Shaping a nanobody against a bacterial plasmid stabilization protein

A phenylalanine on the first strand of the target, a bacterial plasmid stabilization system protein, marked the place where the two sides of the binding site met. On one side lay helices rich in leucine, and on the other a sheet bordered by acidic residues.

Target sequence: MMYSIAFDKDAEREFLKLERQIQLLVSSKILDLQSGNFTNDKQLKGKHKGKFRKRAGNYHIIYLKENNLLVISIIRIAHRKEAY

Starting nanobody: QVQLQESGGGLVQPGSSLRLSCAASGFKFDKYEMHWVRQAPGKGPEWVSIILQFLNPANYATSVKGRFSISRDNPSKTLYLQMNSLRPEDSAVYYCARIQRRRRGGSIRKGGLYRGQGTQVTVSS

A model of the two together, with the target as the first chain:
Amino acid sequence: MMYSIAFDKDAEREFLKLERQIQLLVSSKILDLQSGNFTNDKQLKGKHKGKFRKRAGNYHIIYLKENNLLVISIIRIAHRKEAY
Amino acid sequence: QVQLQESGGGLVQPGSSLRLSCAASGFKFDKYEMHWVRQAPGKGPEWVSIILQFLNPANYATSVKGRFSISRDNPSKTLYLQMNSLRPEDSAVYYCARIQRRRRGGSIRKGGLYRGQGTQVTVSS
């Protein structure tokens, strides 16, 4: 199953502030999501209920699966120490 | 007004190569992921490839991986699809597409998909 990718404004800003090597790693993980690879991702609870987390080194990619639209929405890209 | 115009299709023999182009206007091209999709007669649309707007990483459908290559030139607002080792099953109308990338109110709006009129690729044995 193949998805399109939609960045939230927050996630776009967070991505653009990352160092180049981290941007490359995050892009690779986003392509994993685009291809439907959710292996080892965690479903989140609390204020992020319904969202998922994919790890990219010391960063977390917070995303939603909008399966009825075949869209993965990238909500946040945050360092794991700052995941609140 | 978003406009996308595909070109470069044609009638070719199996094993041939073609390079498709998509001229974009009416939006900030470098801010959007871009897609190629194709549709054969009597079939539904088939996703072919994506190229992301950040650092241009790309992905492909398994049926074309290793044969097709997506690229973009942001200054000229042009998307490309290099198609090598063409097969009869690649025959279709090819569309470039832009999908709404921004979330508003926590959801993606349906109807944010834009595509052109398409370009016909016919691979005849």

All structures and effects on binding described here were computed, and none was tested by experiment. Numbering runs sequentially along each chain, with no antibody scheme, and residues belong to the binder unless assigned to the target.

In the starting design, the first lead, E33 of CDR1 hydrogen bonded to the backbone of target I5. CDR2 covered the helices, with F54 against target F7, E12, F15 and L16, while R103 of CDR3 formed a salt bridge with target E66.

Following E33F and L52G, the target was predicted to be bound far worse than by the starting design. No reliable pose emerged. Phenylalanine could not supply the side-chain hydrogen bond to target I5, and glycine removed the leucine resting on target I5 and L31, so either swap may have been costly.

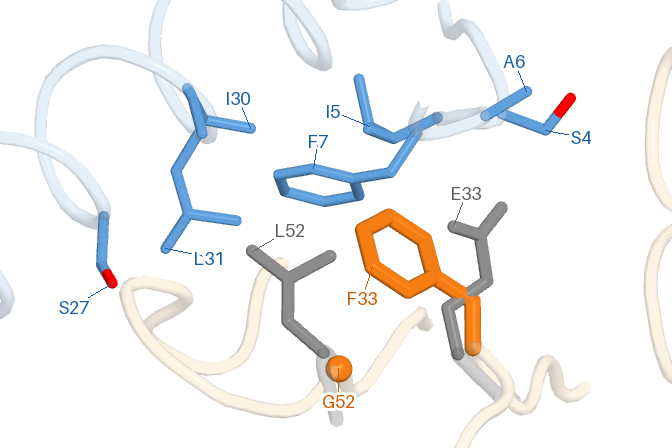
E33F and L52G laid onto the earlier pose near target I5 and L31, with old side chains gray, new ones orange and target residues blue. Only one of the repeated predictions is pictured each time, with dashes for its possible hydrogen bonds; the text counts only contacts that most of the models share.

Given P57L, R101L and R103Q, the model expected diminished binding and could not place the binder with confidence. P57 had lain against target S27 and L31, whereas R101 only grazed target A6. Neutral glutamine could not preserve the salt bridge to target E66, a plausible part of the loss.

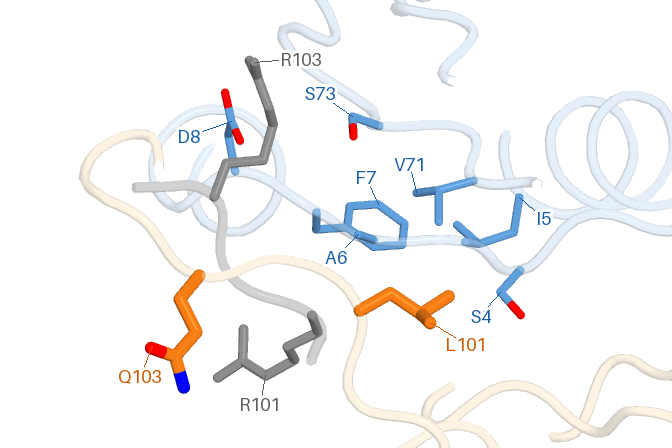
R103Q and R101L near target A6, D8 and S73.

The I50T, R101Y and I108S variant was expected to bind far less avidly than the current lead. Its pose was uncertain, but trading isoleucines for small polar residues probably weakened packing against target Q34, E66 and L69.

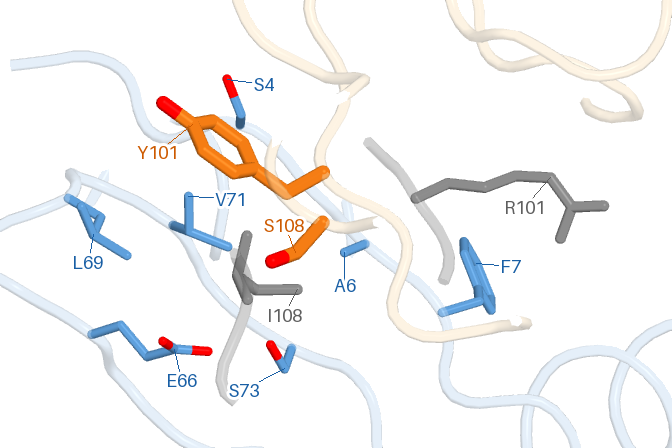
R101Y and I108S near target A6, E66 and L69.

Following I99V, R101V and K110R, the target was predicted to be bound better, and this variant became the lead. K110 had made no lasting contact, but in a shifted pose R110 lay against target L69 and hydrogen bonded to its backbone. Q53 also gained a bond to the backbone of target I5. The valines made little contact, so arginine's longer reach was a likely, though unisolated, contributor.

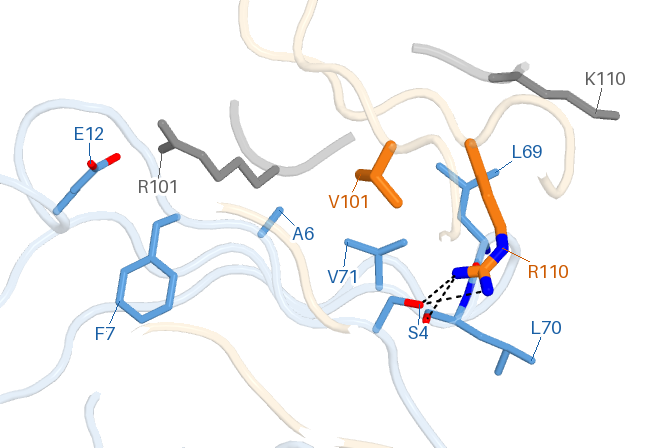
K110R and R101V near target A6, L69 and V71.

Given F54Y, P57A and R110F, the model expected greatly diminished binding and offered no dependable pose. Phenylalanine could not reproduce the bond from R110 to the backbone of target L69, although the swaps facing the helices might also have mattered.

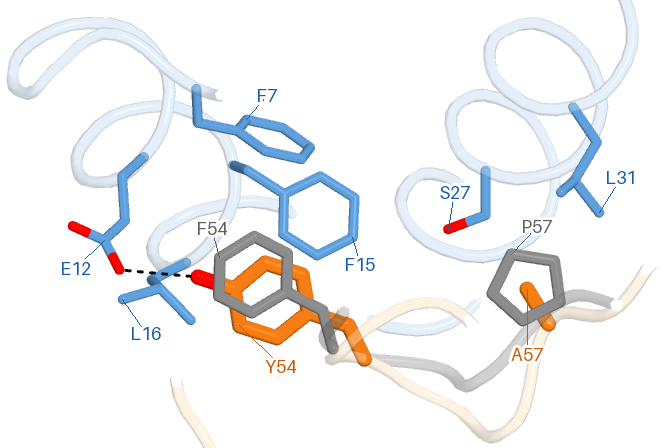
F54Y and P57A near target F7, E12 and L31.

The E33N and P57A variant was expected to bind more avidly than the current lead and replaced it. N33 kept the backbone bond to target I5 but let go of target S4, and A57 only brushed target L31, where proline had packed. As the pose moved, Q53 bonded to target E12 and F54 reached target L16, which may have outweighed the losses.

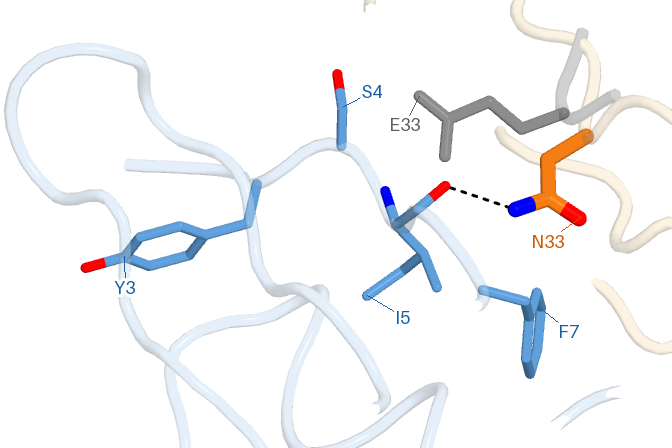
E33N near target S4 and I5.

Following N33E, F54Y and R104D, the target was predicted to be bound worse than by the current lead. E33 packed against target S4 and I5, and position 104 stayed out of contact. Y54 gained a hydrogen bond to target E12, but Q53 lost its own, along with its contact with target F7, suggesting an unfavorable exchange.

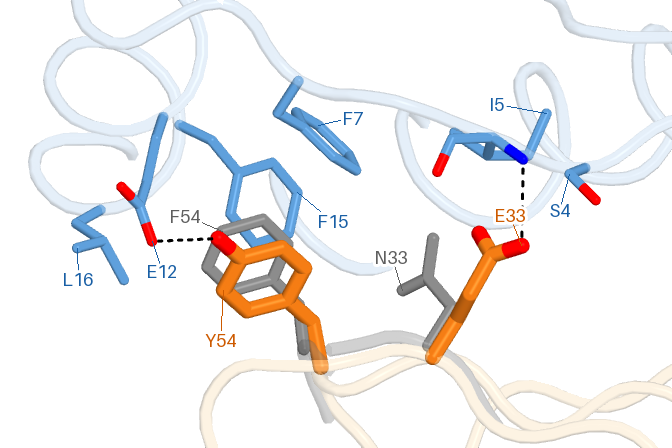
F54Y and N33E near target I5, F7 and E12.

Given L52D, G106R and G111M, the model expected much weaker binding, with no trustworthy pose. Aspartate put a charge where leucine had met the hydrophobic target L31. Both glycines had skimmed the target's sheet, where long side chains may have lacked room.

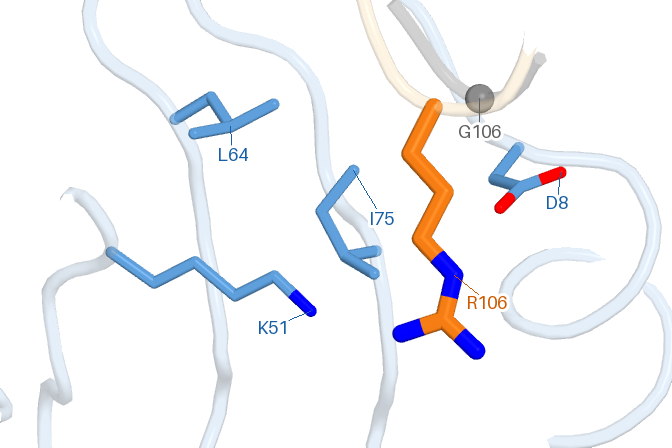
G106R near target D8, L64 and I75.

The D30R, N33E and I108V variant was expected to bind more avidly and became the lead. D30 had made no stable contact, whereas R30 formed a salt bridge with target E12, as K31 now did too. Reversing the charge near that glutamate plausibly helped. E33 regained its bond to target S4, and V108 kept the contact with target E66.

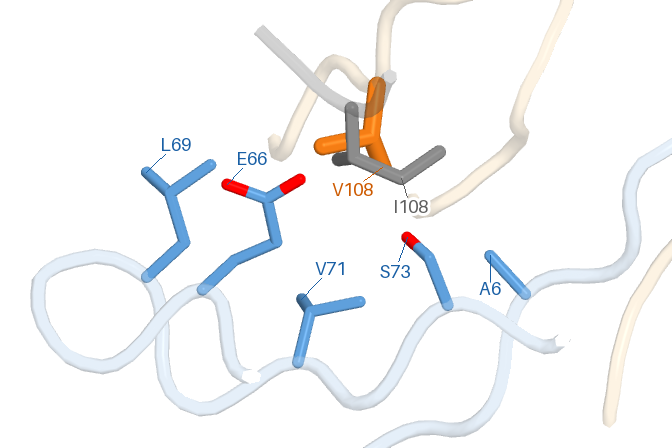
I108V near target E66, L69 and V71.

Following K28T, F54Y and R110Y, the target was predicted to be bound far worse. Position 28 remained uninvolved, and Y54 bonded to target E12 while R30 and K31 lost their salt bridges. Y110 still touched target L69 but lacked arginine's hydrogen bonds to target S4 and the backbone of target L69 and L70, suggesting that packing alone was insufficient there.

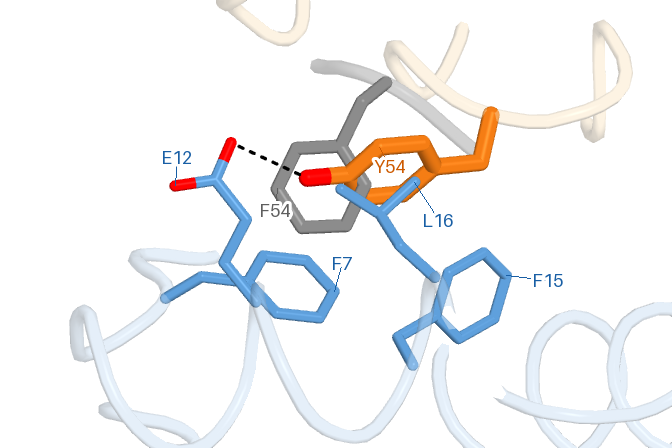
F54Y near target F7, E12, F15 and L16.

Given R30Y, E33H and A58I, the model expected sharply diminished binding. The pose shifted, positions 30 and 31 lost their salt bridges to target E12, and H33 touched target I5 without glutamate's hydrogen bonds. Since position 58 still only grazed target L31, the polar losses seemed the likelier cause.

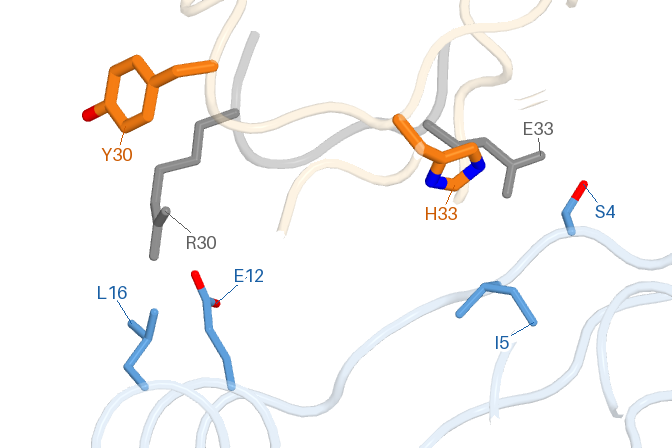
E33H and R30Y near target S4, I5 and E12.

The K31R, I50V and F54M variant was expected to bind less avidly than the current lead. R31 retained the salt bridge to target E12, V50 still met target Q34, and M54 had the same neighbors as phenylalanine. The contacts did not explain the decline.

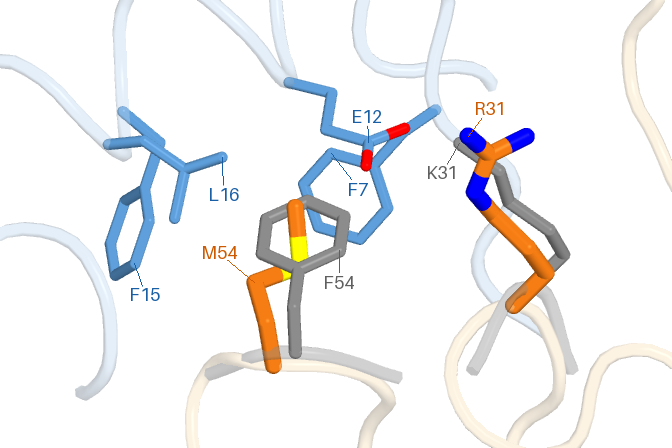
F54M and K31R near target F7, E12 and F15.

Following F54Y, N56Q and Q100R, the target was predicted to be bound better, and all three swaps were kept. Y54 preserved the ring's contacts, reached target L16 and hydrogen bonded to target E12, although R30 lost its salt bridge. Positions 56 and 100 made no lasting contact before or after. Tyrosine had also appeared in poorer variants, so any benefit probably depended on the surrounding sequence.

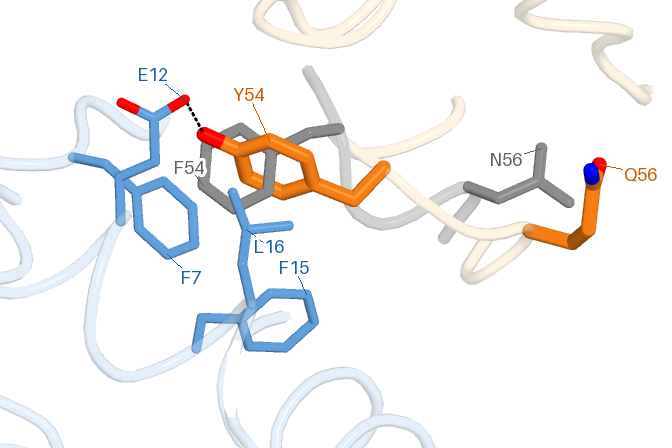
F54Y and N56Q near target F7, E12, F15 and L16.

Given Y54M, N59I and R103K, the model expected greatly diminished binding, and the pose was unresolved. Methionine and isoleucine lacked the groups that had bonded to target E12 and Q34. Lysine kept the positive charge but perhaps could not span target D8, E66 and S73 as arginine had.

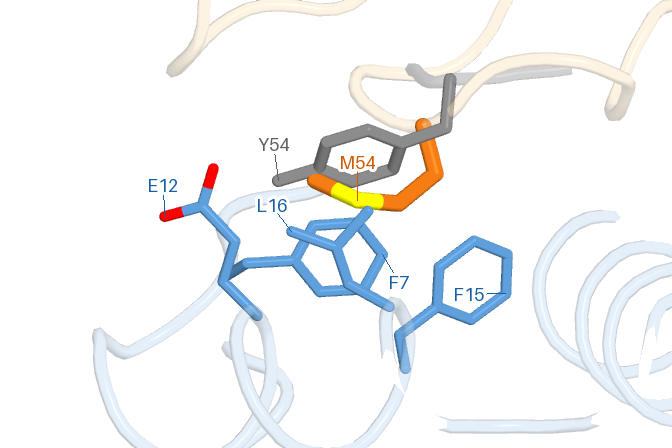
Y54M near target F7, E12 and F15.

The Q53K, V99E and R110H variant was expected to bind far less avidly than the current lead. K53 traded the backbone bond to target I5 for a salt bridge with target E12, while K31 lost its own. Likewise, E99 bonded to target S4 as E33 ceased to. H110 no longer bonded to target L70. The new interactions appeared to displace established ones.

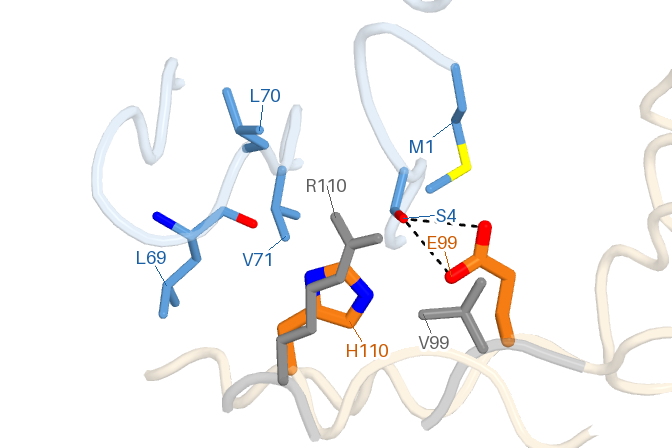
R110H and V99E near target S4, L69 and L70.

Following R104G and R110G, the target was predicted to be bound far worse. Position 110 lost its hold on target S4, L69, L70 and V71, and both Q53 and Y54 lost contacts too. Because R104 had made no stable contact, removing R110 was the more probable cause.

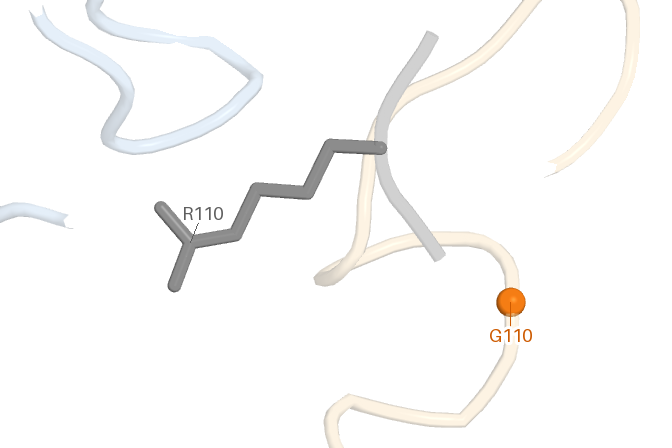
R110G, with the old binder laid onto the new pose and no target residue near enough to be drawn.

Given Q53W and R110I, the model expected much weaker binding. Tryptophan gave up glutamine's contacts with target I5 and F7 and merely brushed target E12, while I110 disengaged from the sheet. Both swaps removed bonds to the target backbone, which new packing by W47 and V108 apparently could not offset.

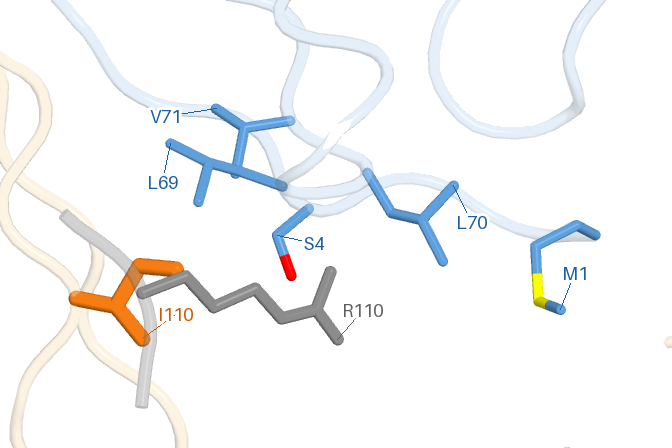
R110I near target S4, L69 and V71.

The L55F, A57D and A58Y variant was expected to bind far less avidly than the current lead. No convincing pose was found. A rigid ring may have fitted poorly where L55 nestled among target F15, R20, Q23 and L24. Aspartate also brought charge, and tyrosine bulk, to positions beside target L31.

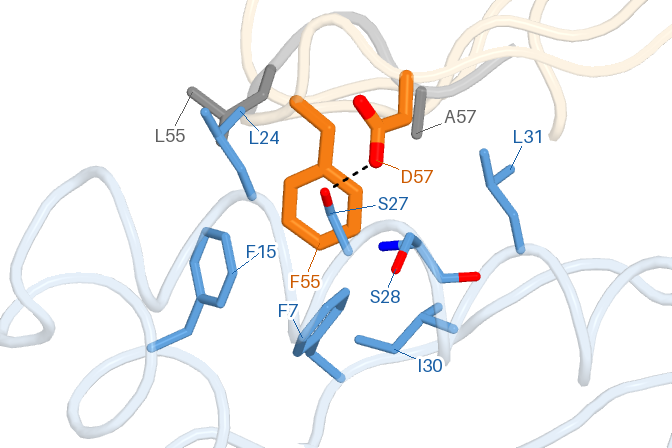
L55F and A57D near target F15, L24, S27 and L31.

Following Y54F, V101R and V108P, the target was predicted to be bound far worse. In a shifted pose, F54 retained target F15 and L16 but lost target F7 and E12. R101 and P108 gave up the valines' contacts with target V71 and E66, so loosening on both sides of the site probably contributed.

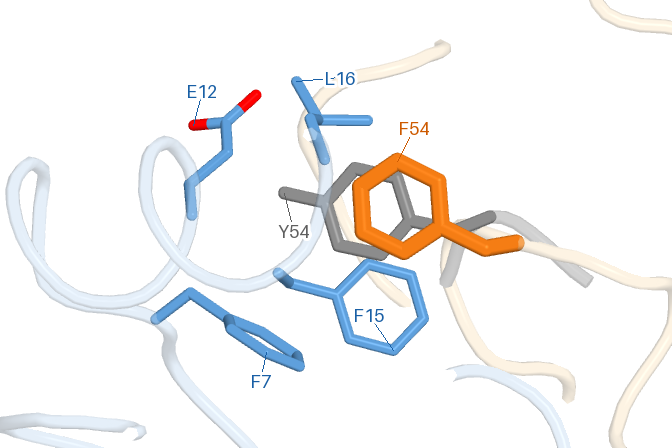
Y54F near target F7, E12, F15 and L16.

The best design was therefore the lead completed by F54Y, N56Q and Q100R. It also carried D30R, P57A, I99V, R101V, I108V and K110R, with E33 restored. Its interface was confidently modeled, and its predicted binding was far better than that of the start.

Final sequence: QVQLQESGGGLVQPGSSLRLSCAASGFKFRKYEMHWVRQAPGKGPEWVSIILQYLQAANYATSVKGRFSISRDNPSKTLYLQMNSLRPEDSAVYYCARVRVRRRGGSVRRGGLYRGQGTQVTVSS

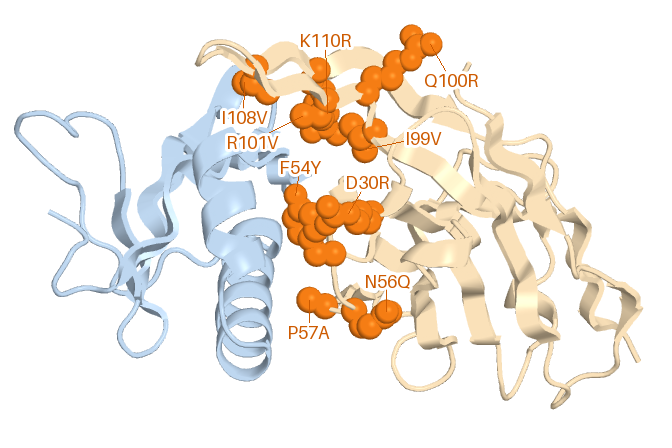
The final complex, with the target pale blue, the binder pale orange and side chains that differ from the start as orange spheres.

Along the target's strands, the predictions favored polar side chains able to reach the backbone: E33 and Q53 at target I5, and especially R110 at target L69 and L70. Asparagine also served at position 33. R103 matched the acidic target D8 and E66, while valines at 101 and 108 supplied compact packing. On the helical side, they favored an aromatic ring at 54, tyrosine in the final setting, and a positive residue such as K31 near target E12. Leucines at 52 and 55, a small residue at 57 and N59 bonding to target Q34 completed the interface.

The predictions disfavored variants that replaced R110, put a ring at 33 or placed acidic residues against target L31. Because swaps always came in groups, these preferences were inferred from combinations and were not established for any single position.